# Designing an antibody against a Caulobacter RelE/ParE family toxin

The target was a RelE/ParE family toxin from a type II toxin-antitoxin system in an unclassified Caulobacter.

Target sequence: MSFTVSVSARAQTDVRRLDVQLSAHSPRAAARLGLLLENALDSLVEAPMRGRLVGRTAREINIPFGRSGYIIRYRVSGRRVIVTRIWHGLEDREP

The site spanned helical residues from Gln12 to Asp19 and from Pro27 to Asp42, plus the strand residues Val5, Val7 and Ile86. The binder was an antibody Fv, numbered sequentially along each chain.

Starting heavy and light chains: VH: EVQLLESGGGLVQPGGSLRLSCAASGFDLKYFRMAWVRQAPGKGLEWVSLLMVNFELGYYADSVKGRFTISRDNSKNTLFLQMNRLRVEDTAVYFCVRGNPSDPFAFELWGRGTLVTVSS VL: DIQMTQSPSTLSASVGDRVTMTCRASQTIEDDLAWYQQKPGKAPKLLIYQASNLHSGIPSRFSGSGSGTEFTLTISSLQPDDVATYYCQQSDNLITFGLGTKVEIK

Predicted complex (target, then binder):
Amino acid sequence: MSFTVSVSARAQTDVRRLDVQLSAHSPRAAARLGLLLENALDSLVEAPMRGRLVGRTAREINIPFGRSGYIIRYRVSGRRVIVTRIWHGLEDREP
Amino acid sequence: EVQLLESGGGLVQPGGSLRLSCAASGFDLKYFRMAWVRQAPGKGLEWVSLLMVNFELGYYADSVKGRFTISRDNSKNTLFLQMNRLRVEDTAVYFCVRGNPSDPFAFELWGRGTLVTVSS
Amino acid sequence: DIQMTQSPSTLSASVGDRVTMTCRASQTIEDDLAWYQQKPGKAPKLLIYQASNLHSGIPSRFSGSGSGTEFTLTISSLQPDDVATYYCQQSDNLITFGLGTKVEIK
């Protein structure tokens, strides 16, 4: 069973902020993070339930990267996976 | 047939702007890492910009950062490069390129290129 | 930035010769290296990716080797169709091309 993955406007804003922060210190690391995040989304096409359940339909996956990594929050609705938020593992998470 | 076709090049004065387009046919560009590579007349290849697949996140060479913006319109299957505050050193043929599925930073498909001339 | 140095800048050889050109990175790039062939007035063509993998449709006389900072493209028996400029490209930190090696026939 194949799912479609989309990235919400809020998650697009999240990733831009994270990319700007990381690029200021290491453009190489930012490019590698971008690839890791996209590979994680590709995995959700085939395994949408791999993430830890954190609400009724909300799930999270942790992406190891450096000391703290990054967190992708998504939800599954029908055959759709919708990425809703992306955070650095050490930051305060806003709803 | 799988193809990339660039357009929008031309003659522009320093400080001006151009928008390049790259029409993809035979595949959906939204599934591929897309990029722009340029070549000044008689010179080598220079990477300009890269657009990621799922995120609207562009990466840029230092020489164009802040002046150029890569984007796409999936409904038109078209990649864009908005070029602002153009300089003489931006004069080049601009190629639209698609990454290889096995190595997304190895560019297997190239357009024919579109010439941008920045001259006073 | 990672600088890519190609040598020689121009290489002349006879048909049938074994031709070797090199690409050196200013820091390790593991195997994140590609080779391209470009003929005048044409777009580049991918030959080799990940240092040593031959791209689909490329003749087996082309081969790539190396890792870390030193890389080699070899043409085992030069053909007239191989007259071109060859570029290496790293993708370990963003993307950088070398300046190219122009291959000519004597």

All structures and outcomes here were computed, not measured, and may not reflect real binding. Each trial was compared with the reference, the best design up to that point.

Trial 1. Light Asp32 to Leu left predicted binding about the same. The substitution removed a CDR-L1 salt bridge to target Arg32, and heavy Tyr59 lost its hydrogen bond to target Asp19. Neither seemed essential, and the starting design remained the reference.

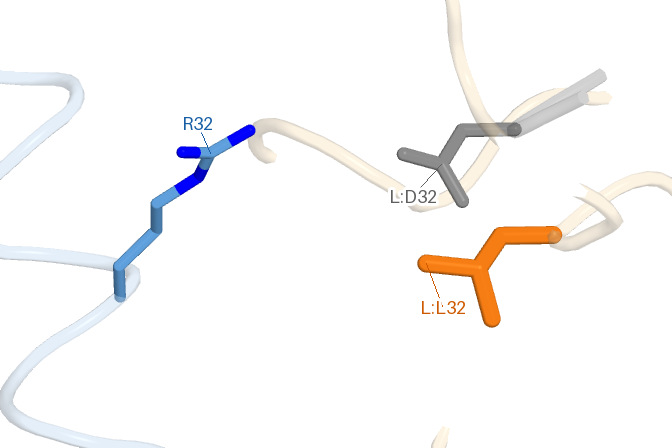
Light Asp32 to Leu beside target Arg32, with the old side chain gray, the new one orange and target residues blue. Each close-up shows one of several predicted models, with close polar atoms joined by dashes; the text follows the consensus of the predictions, so the two can differ.

Trial 2. With heavy Phe55 to Leu in CDR-H2, predicted affinity rose, giving a new reference. Leucine kept the backbone hydrogen bond to target Glu38 and the contacts with Val15, Leu37 and Leu41, though not Val7 or Ile86. The smaller side chain may have seated the loop better, as heavy Arg33 and Asn54 now reached target Asp42.

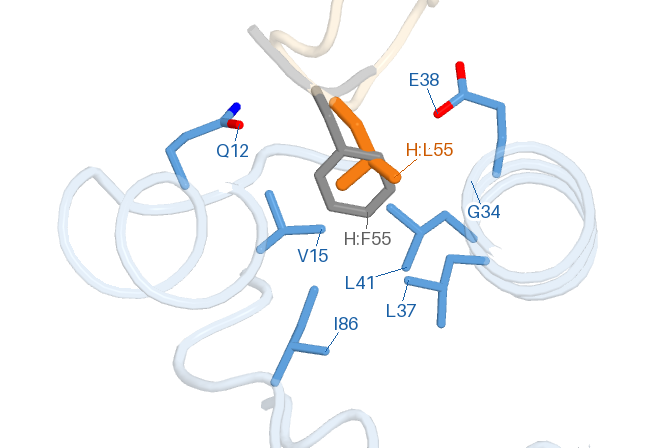
Heavy Phe55 to Leu among target Val15, Leu37, Glu38, Leu41 and Ile86.

Trial 3. Heavy Arg33 to Glu was strongly affinity-reducing in the model and was dropped. This CDR-H1 arginine had formed a salt bridge with target Asp42, whereas the variant could not be docked reliably. An acid facing target Glu38 and Asp42 probably turned attraction into repulsion.

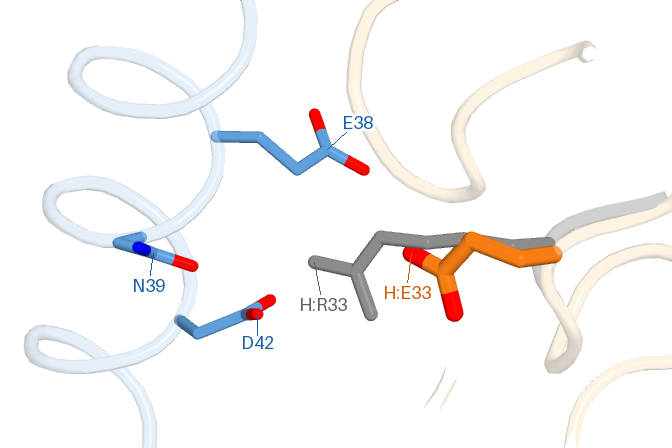
Heavy Arg33 to Glu, laid onto the earlier pose, near target Glu38, Asn39 and Asp42.

Trial 4. Heavy Met52 to Leu improved predicted binding and was kept. Methionine had rested on target Gly34 and Leu35, while leucine leaned on Glu38, which also gained a salt bridge from heavy Arg33. A compact, less flexible side chain may have suited this helix face.

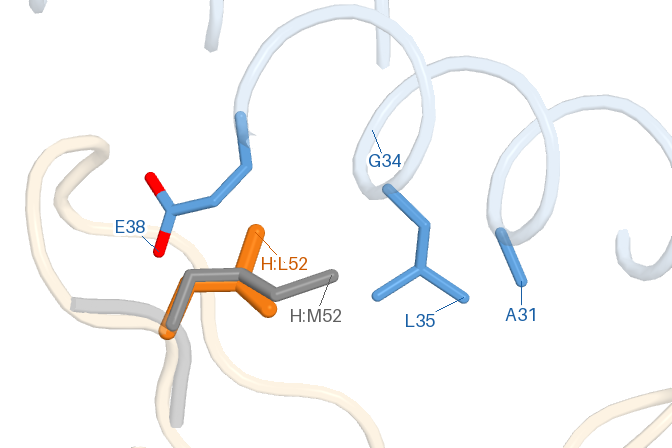
Heavy Met52 to Leu beside target Gly34, Leu35 and Glu38.

Trial 5. With heavy Leu52 to Ile, predicted affinity fell sharply, so leucine stayed. Isoleucine still touched target Glu38 and added Gly34, but heavy Glu56 lost its backbone hydrogen bond to target Gln12. The contacts hardly explained so large a loss, though branching nearer the backbone may have strained the loop.

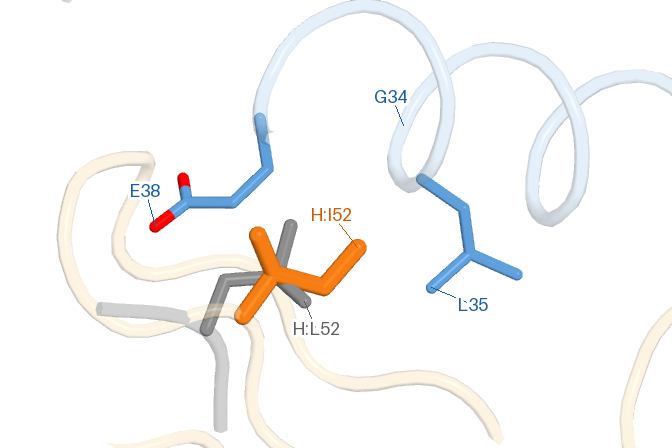
Heavy Leu52 to Ile beside target Gly34, Leu35 and Glu38.

Trial 6. Heavy Val53 to Lys enhanced affinity in the model and joined the reference. The backbone hydrogen bond to target Glu38 survived, and the long, positive side chain added a salt bridge to Asp42, the likely source of the gain.

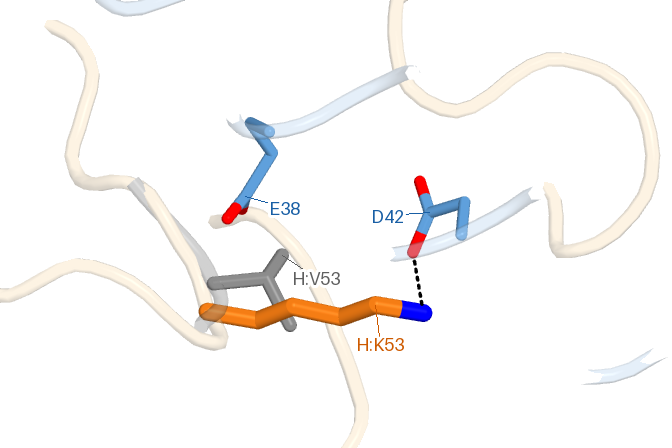
Heavy Val53 to Lys near target Glu38 and Asp42.

Trial 7. Heavy Asn54 to Leu strengthened predicted binding and was carried forward. Leucine preserved the backbone hydrogen bonds to target Gln12 and Glu38, trading a hydrogen bond to Asp42 for close contact with Leu41 and Asp42. Covering nonpolar surface was apparently worth more here.

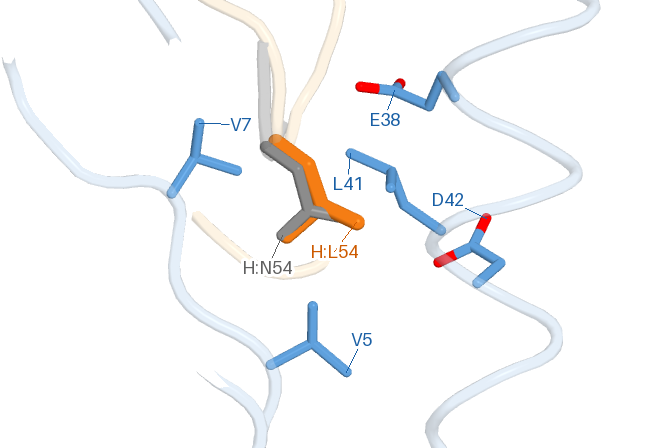
Heavy Asn54 to Leu near target Val7, Glu38, Leu41 and Asp42.

Trial 8. With heavy Pro101 to Arg and Ser102 to Leu, predicted affinity held, and neither was kept. These CDR-H3 positions had no lasting contact with the target before or after.

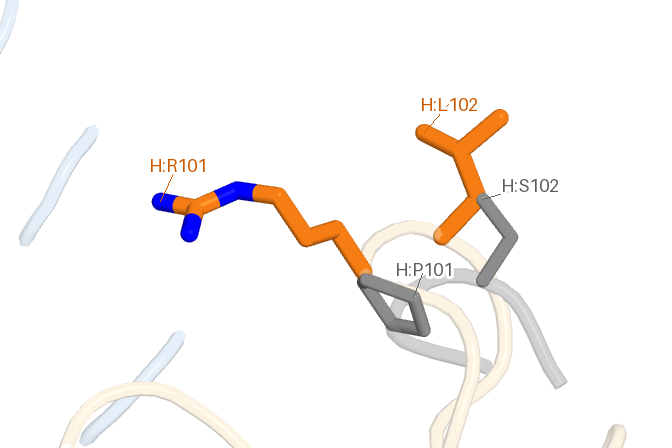
Heavy Pro101 to Arg and Ser102 to Leu, with no target residue close enough to draw.

Trial 9. Heavy Arg33 to Asn reduced modelled affinity and was dropped. Arginine had formed salt bridges with target Glu38 and Asp42 and a hydrogen bond with Asn39, whereas asparagine only grazed Glu38. It probably lacked both the reach and the charge.

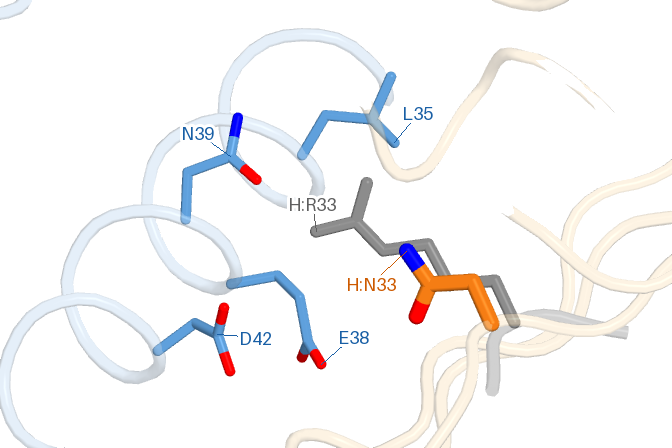
Heavy Arg33 to Asn near target Glu38, Asn39 and Asp42.

Trial 10. Heavy Leu52 to Ala with Leu57 to Asp badly impaired predicted binding, and both were discarded. Alanine gave up target Gly34 and Leu35 and scarcely reached Glu38. Aspartate lost leucine's contacts with target Val15, Arg16 and Asp19, and the pose shifted. Lost packing and an acid near Asp19 were plausible causes, but the two substitutions could not be separated.

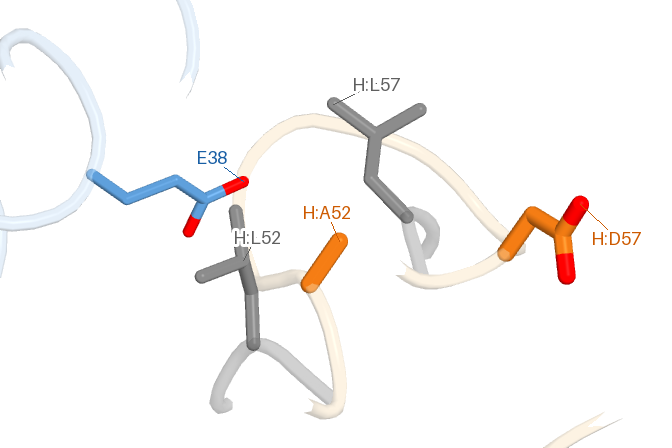
Heavy Leu52 to Ala and Leu57 to Asp near target Glu38, with the old binder laid onto the new pose.

Trial 11. With heavy Leu52 to His and Lys53 to His, predicted affinity dropped steeply, and the reference stood. Heavy His52 hydrogen-bonded to target Glu38 but lost Gly34, and heavy His53 replaced the Asp42 salt bridge with a hydrogen bond. Bulky, mostly neutral rings may have fitted poorly at either position.

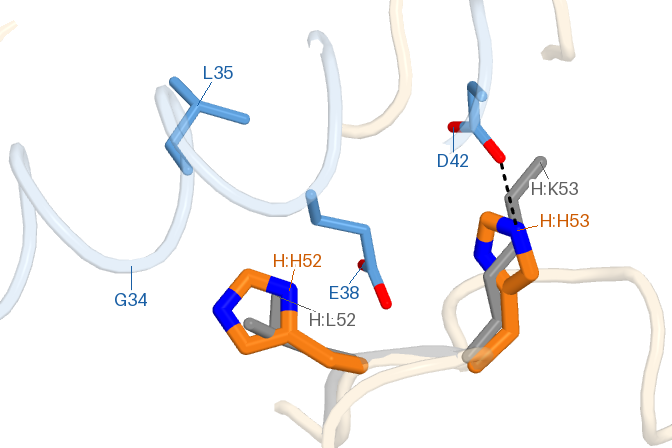
Heavy Leu52 to His and Lys53 to His near target Gly34, Leu35, Glu38 and Asp42.

Trial 12. Heavy Arg33 to Thr with light Leu94 to Tyr was predicted to reduce affinity and was not kept. Threonine lost the arginine's links to target Glu38, Asn39 and Asp42, while tyrosine kept target Ala31 and added Arg28. Trials 3 and 9 suggested that losing arginine was responsible, though tyrosine was not tested alone.

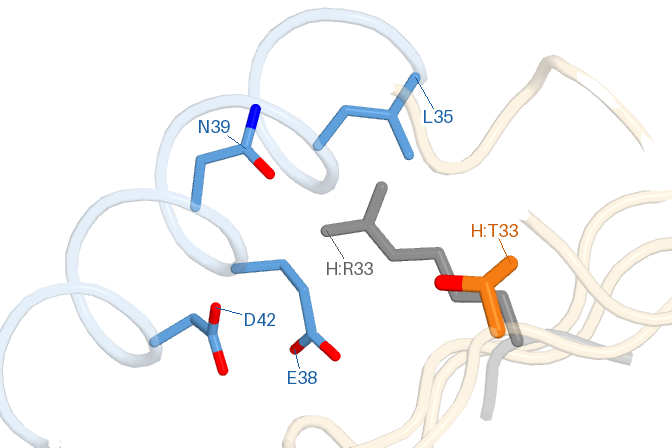
Heavy Arg33 to Thr near target Glu38, Asn39 and Asp42.

Trial 13. Heavy Glu56 to Leu did not move predicted binding, so glutamate stayed. The salt bridge to target Arg16 disappeared, but the packing and backbone hydrogen bond with Gln12 remained, suggesting the charge mattered little.

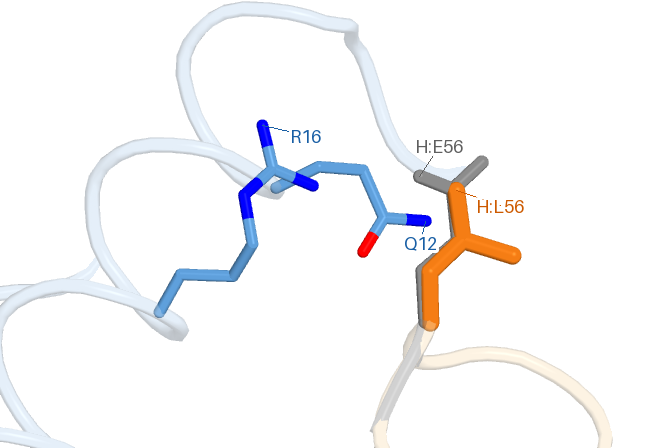
Heavy Glu56 to Leu beside target Gln12 and Arg16.

Trial 14. With heavy Leu55 to Asn, predicted affinity fell heavily, and leucine was retained. Asparagine stayed near target Val15 and hydrogen-bonded to Gln12's backbone, but left Val7, Leu37, Glu38 and Leu41. Heavy Leu54 and Glu56 also lost their backbone bonds to Gln12. A polar amide seemed ill suited to this hydrophobic pocket.

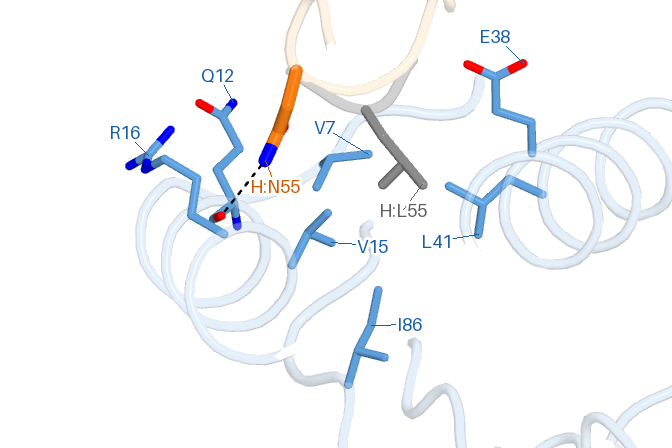
Heavy Leu55 to Asn among target Val7, Gln12, Val15, Glu38 and Leu41.

Trial 15. Light Asn93 to Asp with Ile95 to Thr enhanced modelled affinity, and both CDR-L3 substitutions entered the reference. Aspartate still lay against target Arg28 and added a salt bridge to it, while position 95 made no steady contact either way. The charge pair was the likelier cause, but no variant isolated it.

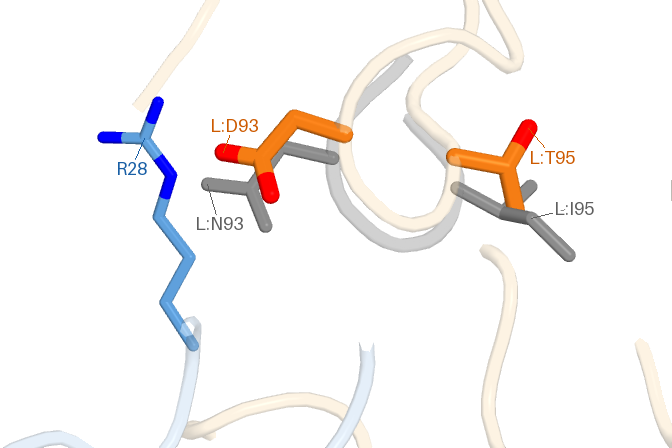
Light Asn93 to Asp and Ile95 to Thr near target Arg28.

Trial 16. Heavy Glu56 to Leu, tried on the updated reference, left predicted binding level and was not adopted. Again the contacts with target Gln12 persisted without the Arg16 salt bridge.

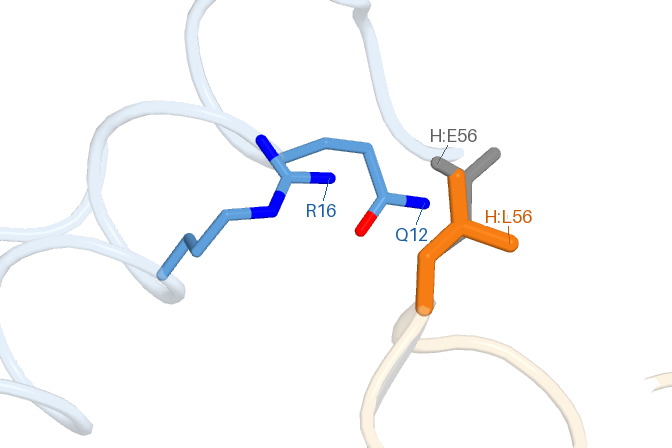
Heavy Glu56 to Leu beside target Gln12 and Arg16.

Trial 17. With heavy Leu29 to Ile and Pro101 to Arg, predicted affinity held, as did the reference. Neither position engaged the target before or after. Heavy Leu52 slipped off target Gly34, and heavy Leu57 off target Arg16, at no evident cost.

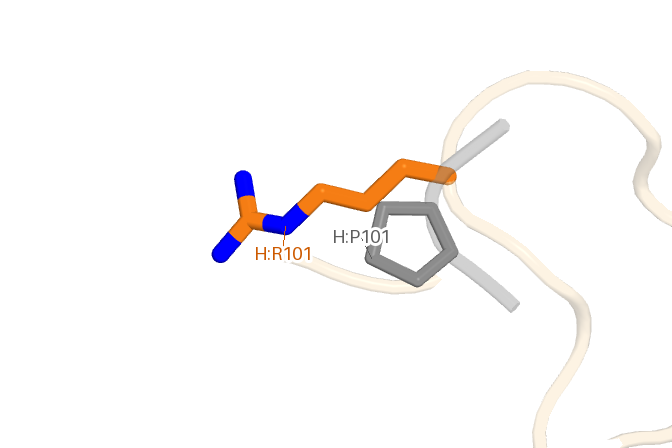
Heavy Pro101 to Arg, with no target residue close enough to draw.

Trial 18. Heavy Glu56 to Leu with Ser102 to Leu was affinity-neutral in the model, and neither was kept. Heavy Leu56 stayed against target Gln12 and exchanged the Arg16 salt bridge for a backbone hydrogen bond, while position 102 remained clear of the target.

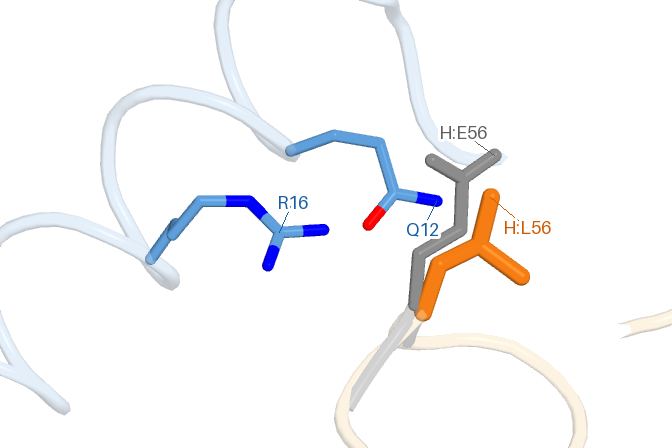
Heavy Glu56 to Leu beside target Gln12 and Arg16.

The best design came from trial 15 and carried heavy Leu52, Lys53, Leu54 and Leu55 with light Asp93 and Thr95. Its predicted binding was far better than the starting design's, and its interface was modelled with confidence.

Final heavy and light chains: VH: EVQLLESGGGLVQPGGSLRLSCAASGFDLKYFRMAWVRQAPGKGLEWVSLLLKLLELGYYADSVKGRFTISRDNSKNTLFLQMNRLRVEDTAVYFCVRGNPSDPFAFELWGRGTLVTVSS VL: DIQMTQSPSTLSASVGDRVTMTCRASQTIEDDLAWYQQKPGKAPKLLIYQASNLHSGIPSRFSGSGSGTEFTLTISSLQPDDVATYYCQQSDDLTTFGLGTKVEIK

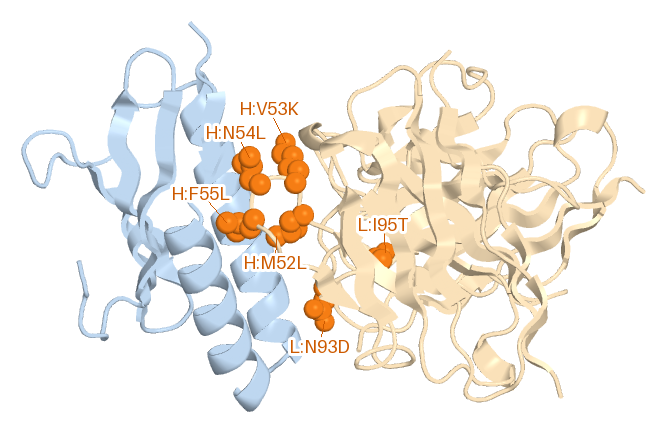
The final complex, with the target pale blue, the binder pale orange and side chains that differ from the start as orange spheres.

Against this target, the predictions favored an interface carried by CDR-H2, its backbone hydrogen-bonded to target Gln12 and Glu38. They preferred leucine at heavy 55 in the pocket of target Val7, Val15, Leu37 and Leu41, at heavy 54 over Leu41, and at heavy 52 against Gly34, Leu35 and Glu38. Long, positive side chains, heavy Arg33 and Lys53, suited target Glu38 and Asp42. Heavy Leu57 near target Val15 and light Asp93 opposite target Arg28 also looked useful, though neither was tested alone. Light 32 and heavy 29, 56, 101 and 102 were indifferent to the substitutions tried. The predictions argued against an acidic or short side chain at heavy 33, a polar one at heavy 55, and isoleucine at heavy 52.